The target is a DUF1805 domain-containing protein.

Target sequence: MIEMKPLMLDGHQVTAISVQLPKTSLLMVTTEKGYIMCGALDVGLLNERLASRGIIAGRALGVRTIDQLLEAPLESVTFAAEEMGIVPGMRGKDAILAML

Starting nanobody, numbered sequentially along its chain like the target: EVQLVESGGGLVQPGGSLRLSCAASGGTLGDKVAGWFRQAPGKEREFVAAINTGNGNAAYADSVKGRFTISADNSKNTAYLQMNSLKPEDTAVYYCAKRSRINVFDWGQGTLVTVSS

The two are predicted to dock like this:
């Protein structure tokens, strides 16, 4: 089951995506420039083997809903996200707004 | 390893201003992200603001946008947090932090800010 819906954050529209898989859920909020995701995101891979792609992203651990993803502090972020001032410890919502 | 020393904390009335400083020694702020976190009694440490010292890009927690301004002066190896329009809710120990390596911050010892009438 895949759900995709618009989400309004401070007057800006972003996209919330949730995917129900066997024994897990994938959660993501995305913009045109970058995204945040649940713990399935391999931030280490993005920063090392895929660093040349310049992907702006962060992940939050232990989240089960889109609302939790938006409110949780990010556990790790990509180097490209850090170029925008995005760091671990920011709430997912604040990181999304910094990407716009 | 880099040592971070915060200063500028104190007691201030609501609506007042303070400027926090975070001086780095034993290393440089460089082209890395420096920031401020705060921890109120009984609460978890929360993000306040960060700046990429190489390009000046900054991000803020929603609760401080428009009131706080982060900056850095690489020639003085120092980051600053200008806090205006302070509210009782801003009362906390403010910690300076600098990105060091993968998912690691170097932390200062903290400076107390009390906003009370």
């Amino acid at each position: 089951m895949i759900e995709m819906k618009p989400l309004m954050l401070d007057g800006h529209q972003v996209t919330a995506i949730s995917v129900q898989l066997p024994k897990t859920s994938l959660l993501m909020v995305t913009t045109e420039k970058g995204y945040i995701m649940c713990g399935a995101l391999d931030v280490g891979l993005l920063n090392e083997r895929l660093a040349s792609r310049g992907i702006i992203a962060g992940r939050a651990l232990g989240v089960r809903t889109i609302d939790q993803l938006l409110e949780a502090p990010l556990e790790s972020v990509t180097f490209a996200a850090e170029e925008m001032g995005i760091v671990p410890g920011m709430r997912g919502k604040d990181a999304i707004l910094a990407m716009l | 390893e880099v040592q971070l020393v915060e200063s500028g904390g104190g007691l201030v009335q609501p609506g007042g201003s303070l400027r926090l400083s975070c001086a780095a020694s034993g290393g440089t702020l460089g082209d890395k992200v420096a920031g401020w976190f705060r921890q109120a009694p009984g609460k978890e440490r929360e993000f306040v603001a960060a700046i990429n010292t190489g390009n000046g890009n900054a991000a803020y927690a929603d609760s401080v946008k428009g009131r706080f301004t982060i900056s850095a002066d690489n020639s003085k190896n120092t980051a600053y947090l200008q806090m205006n329009s302070l509210k009782p809710e801003d009362t906390a120990v403010y910690y300076c932090a600098k990105r060091s390596r993968i998912n690691v911050f170097d932390w200062g010892q903290g400076t107390l800010v009390t906003v009370s009438s």

All structures and binding effects here are computed rather than measured, so however plausible they seem, they remain predictions.

Q: What does V33L, in the binder's CDR1, do to the starting design?

A: The swap is predicted to be harmful. Val33 rests against the target's Glu82 and Val87, and with leucine the binder has no reliable modelled placement. The longer side chain may not fit there. The starting design remains the baseline.

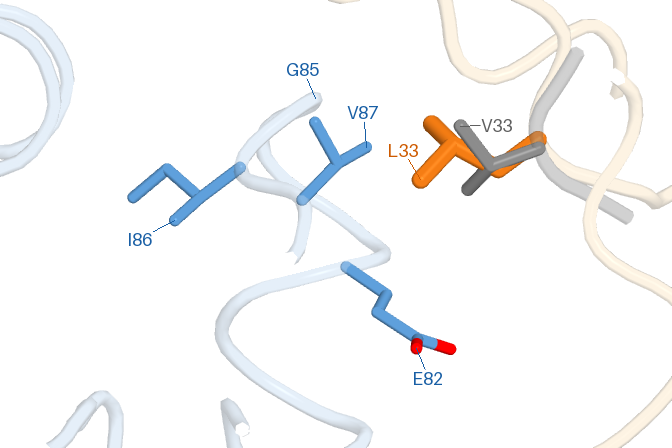
V33L near the target's Glu82 and Val87, with the old side chain in gray, the new one in orange and target residues in blue. These views use one predicted model apiece and draw its polar contacts as dashes; some don't hold up in repeat predictions, and the text doesn't count them.

Q: How do N55S and N57F fare together in CDR2?

A: This variant is predicted to bind much more weakly. Both baseline asparagines hydrogen-bond to the backbone of the target's Glu83, and Asn57 also lies against the target's Met84. Serine is shorter and phenylalanine cannot make such a bond, so either could explain why no convincing complex emerges.

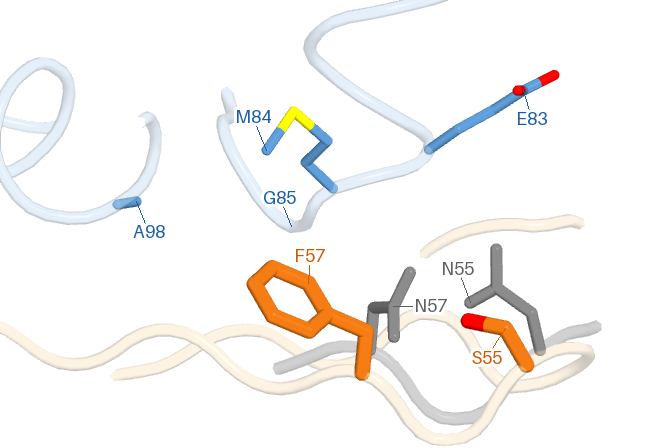
N55S and N57F beside the target's Glu83 and Met84.

Q: What happens with N52K, also in CDR2?

A: Tighter binding is predicted. Asn52 hydrogen-bonds to the backbone of the target's Glu82, whereas lysine lies along the neighboring Glu83 and forms a salt bridge with it. The binder's Asn55 also gains a hydrogen bond to that glutamate. A long, positive side chain seems to suit this acidic patch, and N52K enters the baseline.

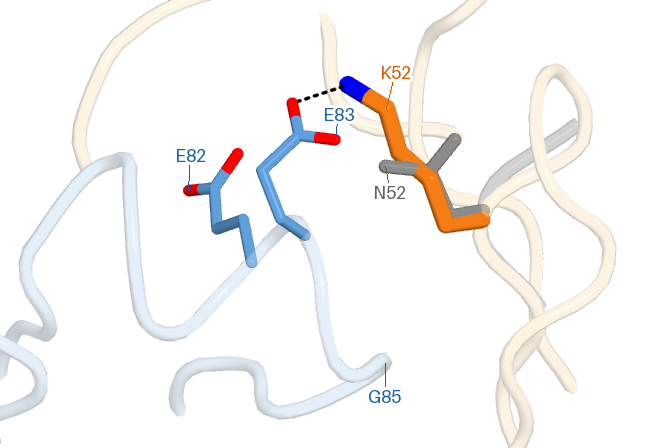
N52K with the target's Glu82, Glu83 and Gly85.

Q: And N57F by itself?

A: It is predicted to be very harmful, even with Asn55 intact. Again the binder finds no dependable position. The ring cannot replace Asn57's hydrogen bond to the target's Glu83 backbone, and may be too bulky beside the target's Met84.

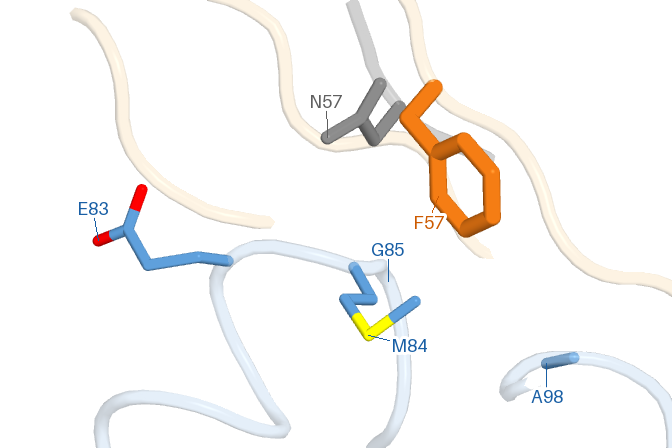
N57F next to the target's Glu83, Met84 and Gly85.

Q: What comes of pairing V33A in CDR1 with I102V in CDR3?

A: The pair is predicted to be helpful. Ala33 gives up valine's contact with the target's Val87, but stays against the target's Glu82 and hydrogen-bonds to it through its own backbone. Ile102 only grazes the target's Asn47 and Phe79, and Val102 makes no lasting contact, while the binder's Val104 now meets the target's Pro88. A smaller residue 33 may let the backbone approach, though neither swap is tested alone. Both join the baseline.

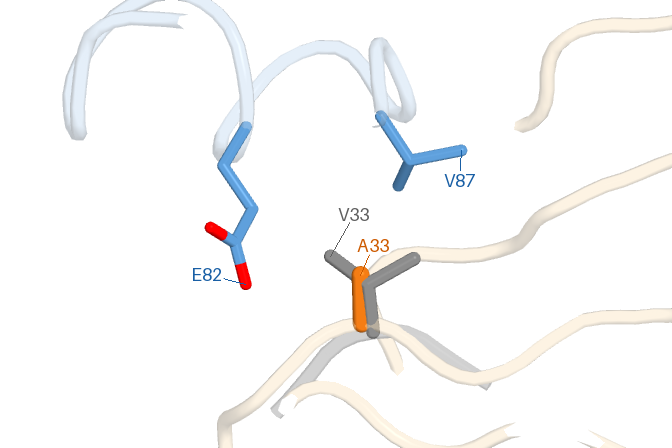
V33A beside the target's Glu82 and Val87.

Q: How does CDR2 respond to K52H with N57D?

A: Binding is predicted to be far weaker, and no trustworthy arrangement is found. Histidine is shorter than Lys52 and mostly uncharged, a doubtful substitute in the salt bridge to the target's Glu83. Aspartate puts a negative charge where Asn57 bonds to that glutamate's backbone. Either could be responsible.

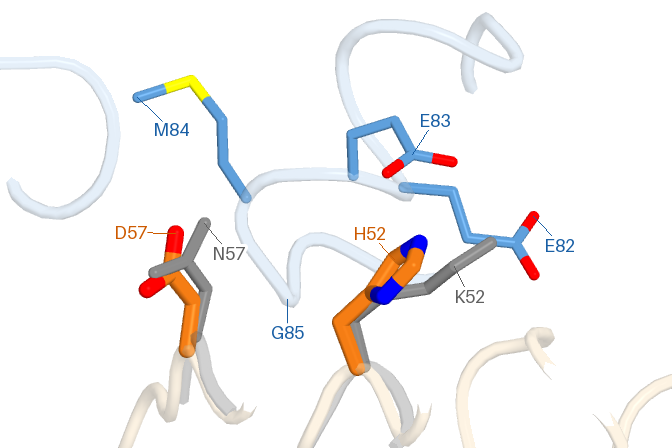
K52H and N57D near the target's Glu82, Glu83 and Met84, with the variant overlaid on the earlier design's pose.

Q: What if K52N restores the original CDR2 residue?

A: The reversal is predicted to be strongly harmful. Asn52 bonds to the backbone of the target's Glu82 and touches its Glu83, but the salt bridge is gone. So are the hold of the binder's Ala33 on Glu82 and the added bond from the binder's Asn55 to Glu83. Position 52 appears to support its neighbors' contacts too.

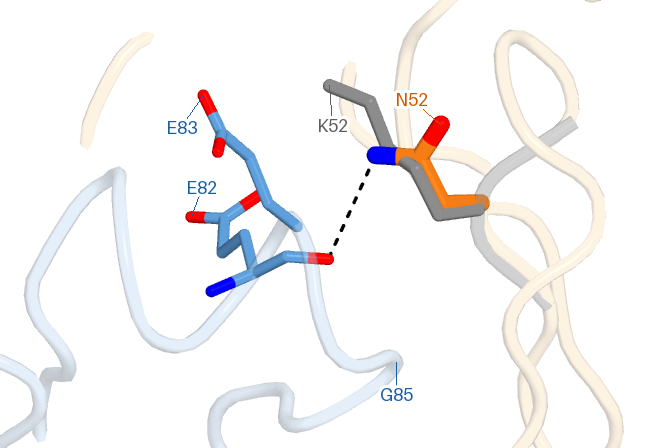
K52N with the target's Glu82, Glu83 and Gly85.

Q: Where does K52Y in CDR2 lead when combined with F105L in CDR3?

A: The variant is predicted to bind more tightly. Tyr52 has no salt bridge, but lies against both Glu82 and Glu83 of the target, so broad contact may stand in for charge. Phe105 covers the target's Val87 and Pro88, while Leu105 only brushes Pro88. Elsewhere, the binder's Phe37, Ala59 and Val102 gain contact with the target's Val87, Gly85 and Phe79, respectively, although Asn55's added bond and a few other contacts go. The swaps share the credit, and both enter the baseline.

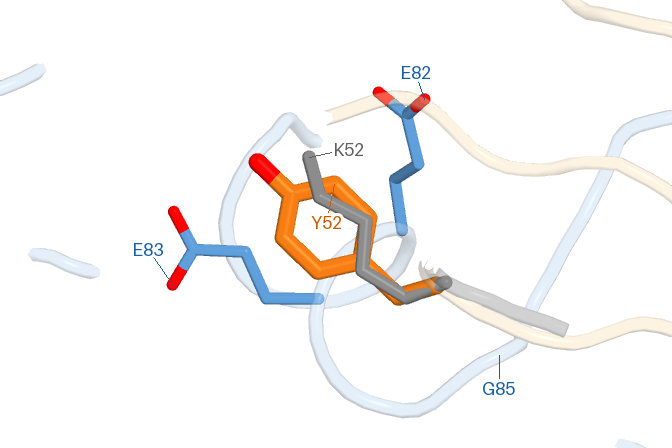
K52Y beside the target's Glu82 and Glu83.

Q: What follows from A50Y in CDR2 plus R99L in CDR3?

A: Much weaker binding is predicted. Ala50 sits against the target's Val87, whereas tyrosine touches and hydrogen-bonds to its Glu82. Leu99 meets the target's Phe79 but cannot keep arginine's salt bridge to Glu82. The binder shifts, losing Ala33's hydrogen bond and Tyr52's contact with Glu82. The new contacts apparently fail to repay these losses.

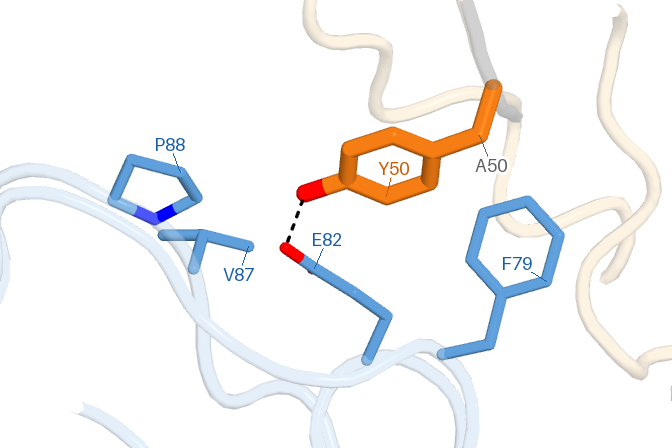
A50Y among the target's Phe79, Glu82, Val87 and Pro88, with the old binder overlaid on the new pose.

Q: What is the effect of K32R in CDR1?

A: It is predicted to be harmful. Lys32 hardly reaches the target's Glu82, while arginine forms a salt bridge with it. However, the binder's Asn103 loses its close fit against the target's Val77 and Pro88, and the binder's Arg99 picks up contacts with those residues. This CDR3 rearrangement may cost more than the bridge provides.

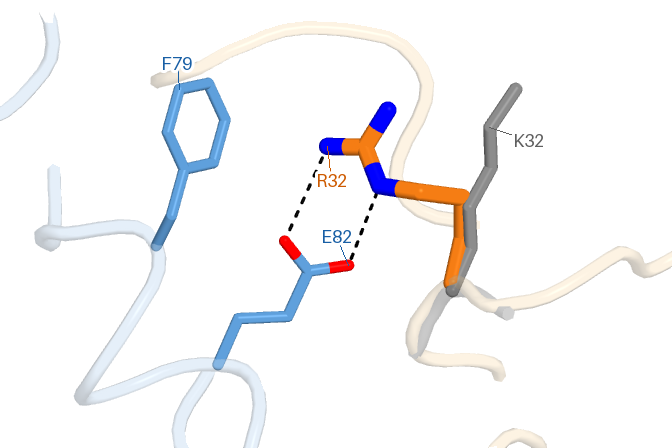
K32R near the target's Phe79 and Glu82.

Q: How about Y52N and A58T, both in CDR2?

A: Together they are predicted to be very harmful. Asn52 trades tyrosine's contact with the target's Glu82 and Glu83 for a bond to the Glu82 backbone, and the binder's Phe37 leaves the target's Val87. Residue 58 only skims the target's Met84 either way. Given the K52N result, asparagine is the likelier cause.

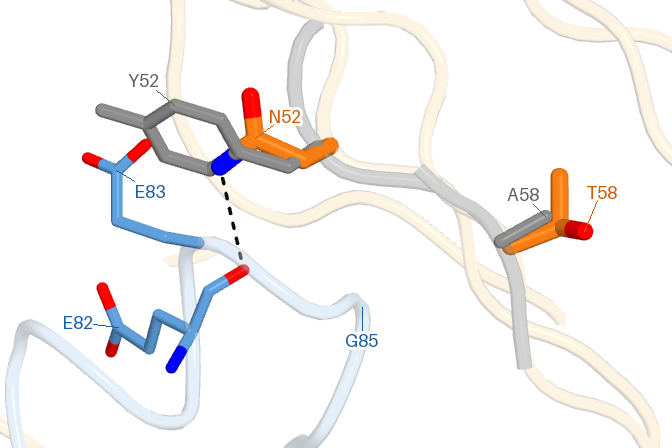
Y52N and A58T with the target's Glu82, Glu83 and Gly85 drawn.

Q: What does N103T do in CDR3?

A: The design is predicted to bind far more weakly. Asn103 fits against the target's Ser76, Val77 and Pro88, and hydrogen-bonds to the Val77 backbone. Threonine keeps only the Ser76 contact, and the binder moves. Its shorter, branched side chain probably cannot reach the same backbone partner.

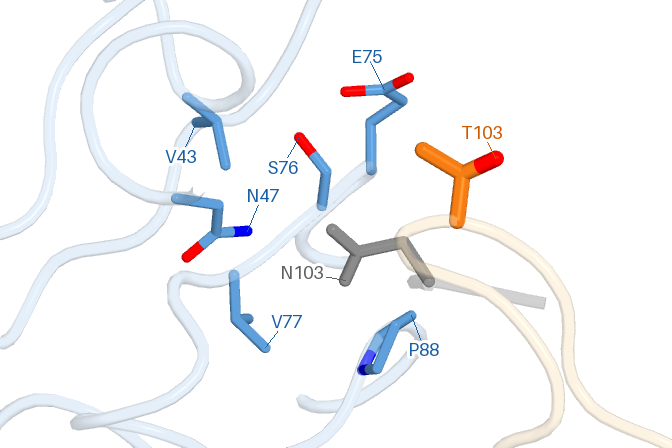
N103T near the target's Ser76, Val77 and Pro88.

Q: What results from K32Y and A33Y, side by side in CDR1?

A: The pair is predicted to be highly harmful. Tyr32 loses even lysine's slight contact with the target's Glu82. Tyr33 spreads over the target's Glu82, Val87 and Pro88, but lacks alanine's backbone hydrogen bond. The binder's Asn103 also lets go of the target's Val77 and Pro88, perhaps crowded out.

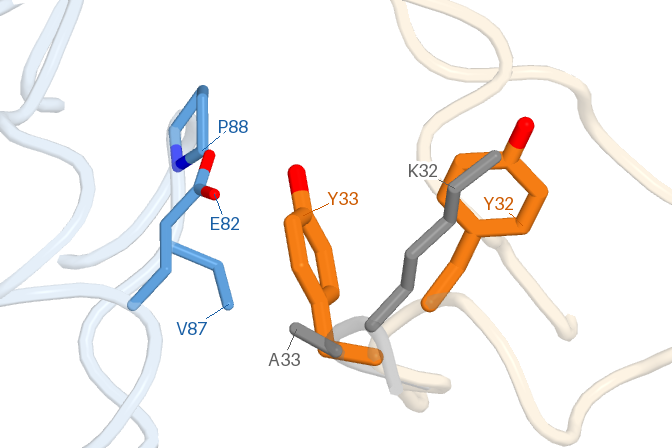
K32Y and A33Y with the target's Glu82, Val87 and Pro88.

Q: How does A33L in CDR1 combine with Y52T in CDR2?

A: The prediction is much weaker binding. Leu33 touches the target's Glu82, Gly85 and Val87, without alanine's backbone bond. Thr52 bonds to the target backbone at Glu82 and Gly85 and still touches Glu83, but loses the ring's contact with Glu82. The binder's Phe37, Ala59 and Arg99 lose contacts too. Both the larger residue 33 and the smaller residue 52 may contribute.

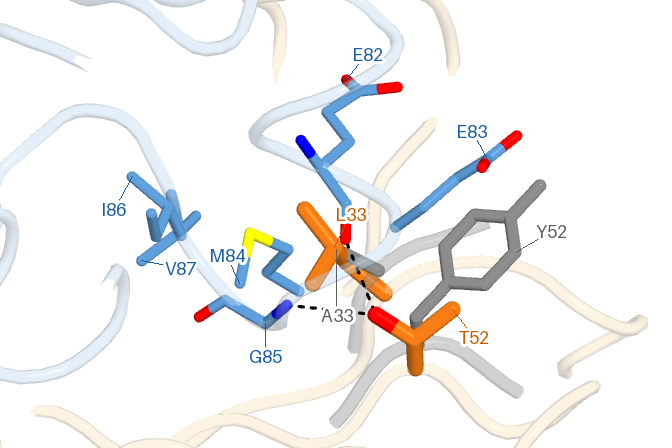
A33L and Y52T along the target's Glu82, Glu83, Gly85 and Val87.

Q: What about A33Y in CDR1 with A50L in CDR2?

A: These swaps are predicted to be severely harmful, leaving no credible placement for the binder. In the baseline, Ala33 meets the target's Glu82 and Ala50 its Val87. Enlarging both plausibly holds the surfaces apart.

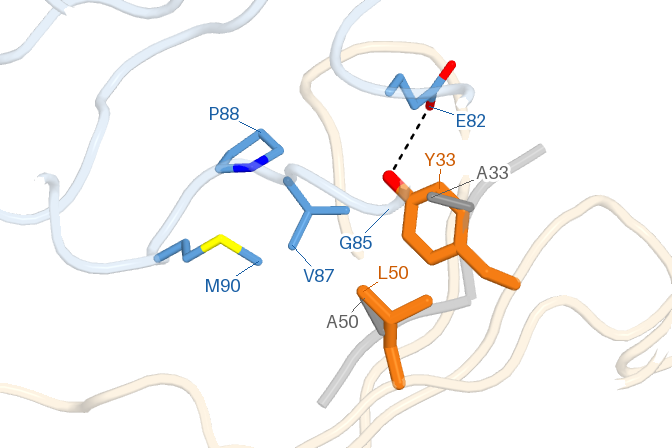
A33Y and A50L near the target's Glu82, Val87 and Met90.

Q: What does A33Y do alone?

A: It is predicted to be harmful, though less so than in either pairing, which suggests that K32Y and A50L add costs of their own. Tyr33 contacts the target's Glu82 and Val87, but the backbone hydrogen bond disappears and the binder's Phe37 loses Val87. Extra bulk seems to displace more useful contacts.

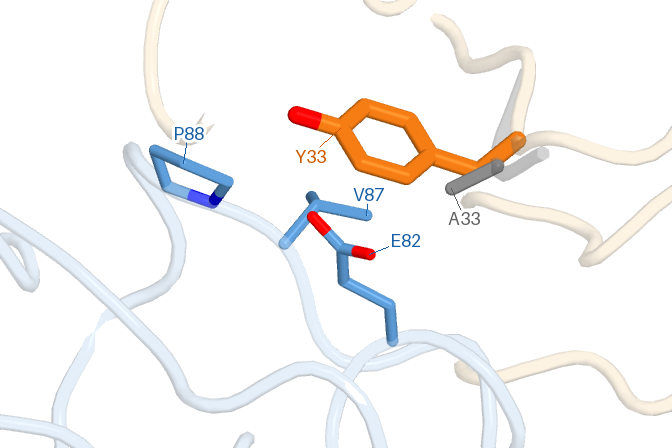
A33Y beside the target's Glu82, Val87 and Pro88.

Q: How do N57D in CDR2 and R99Q in CDR3 play out?

A: This variant is predicted to bind much more weakly, and it docks differently. Asp57 abandons the target's Glu83 and Met84 for a salt bridge with its Arg91. Gln99, lacking arginine's bridge to the target's Glu82, lies against its Val87, Pro88 and Gly89. Both swaps make the binder more negative, which probably suits the glutamate pair poorly.

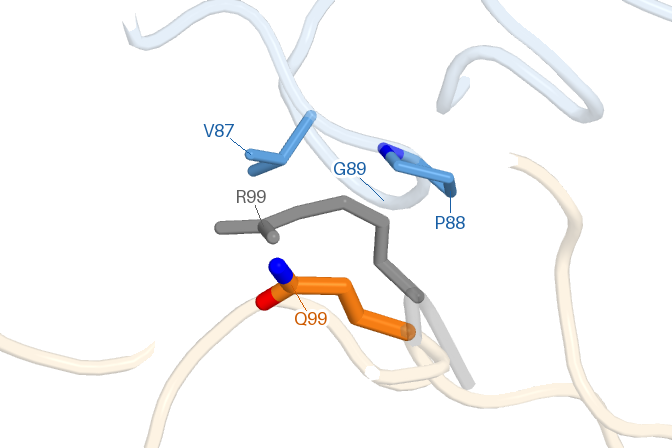
R99Q near the target's Val87, Pro88 and Gly89, with the old binder overlaid on the new pose.

Q: What happens when CDR2 takes A50Y and A58Q?

A: A large drop in affinity is predicted, with no reliable structure for the complex. Ala50 sits against the target's Val87, while Ala58 scarcely meets its Met84. Crowding at position 50 would fit the other rounds that enlarge it, but it is never changed alone.

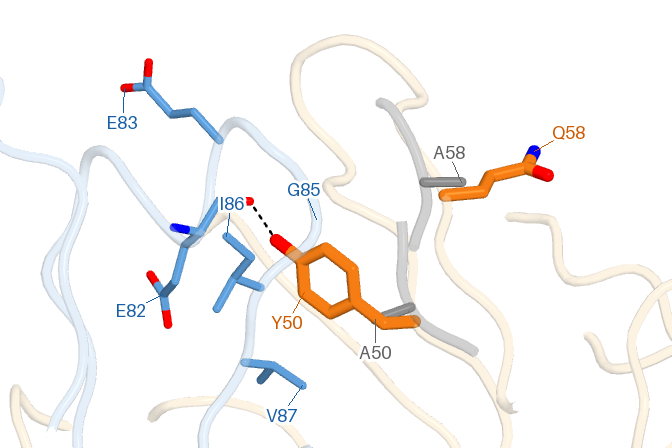
A50Y and A58Q with the target's Glu82, Glu83, Gly85 and Val87 drawn.

The best design is therefore the baseline set in the K52Y and F105L round. Relative to the start it carries V33A, N52Y, I102V and F105L, and it is predicted to bind far more tightly, with a confidently modelled interface.

Final sequence: EVQLVESGGGLVQPGGSLRLSCAASGGTLGDKAAGWFRQAPGKEREFVAAIYTGNGNAAYADSVKGRFTISADNSKNTAYLQMNSLKPEDTAVYYCAKRSRVNVLDWGQGTLVTVSS

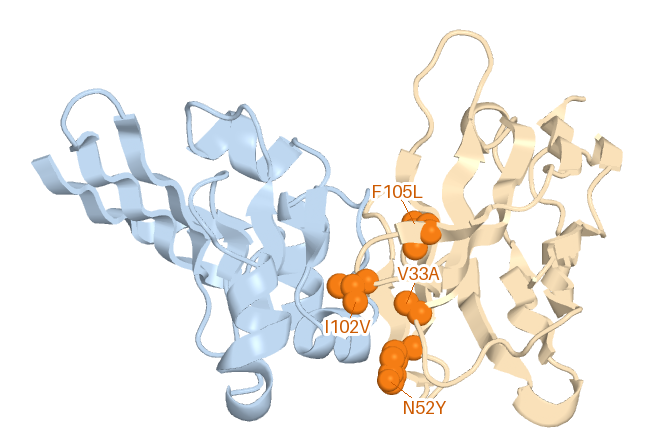
The whole final complex, with the target in pale blue, the binder in pale orange and side chains that differ from the start as orange spheres.

The predictions favor a binder built around the target's Glu82 and Glu83. Binder position 33 does best small, with its backbone bonding to Glu82. Position 52 favors a long or broad side chain, lysine or the tyrosine that arrives with Leu105, over asparagine. Arg99 supplies a salt bridge to Glu82, and Asn55 and Asn57 bond to the Glu83 backbone, although of these three only Asn57 is tested alone.

Beside this acidic patch, the target's Val87, Gly89 and Met90 meet the binder's framework rings, Phe37 and Phe47, with small Ala50 also against Val87. In CDR3, the predictions favor keeping Asn103, whose amide reaches the target's Val77 backbone.

They argue against bulk at binder positions 33 and probably 50, against phenylalanine and probably aspartate at 57, and against giving up the charge at 99. Even a new salt bridge, as with Arg32, can bring weaker predicted binding when existing contacts are lost along the way.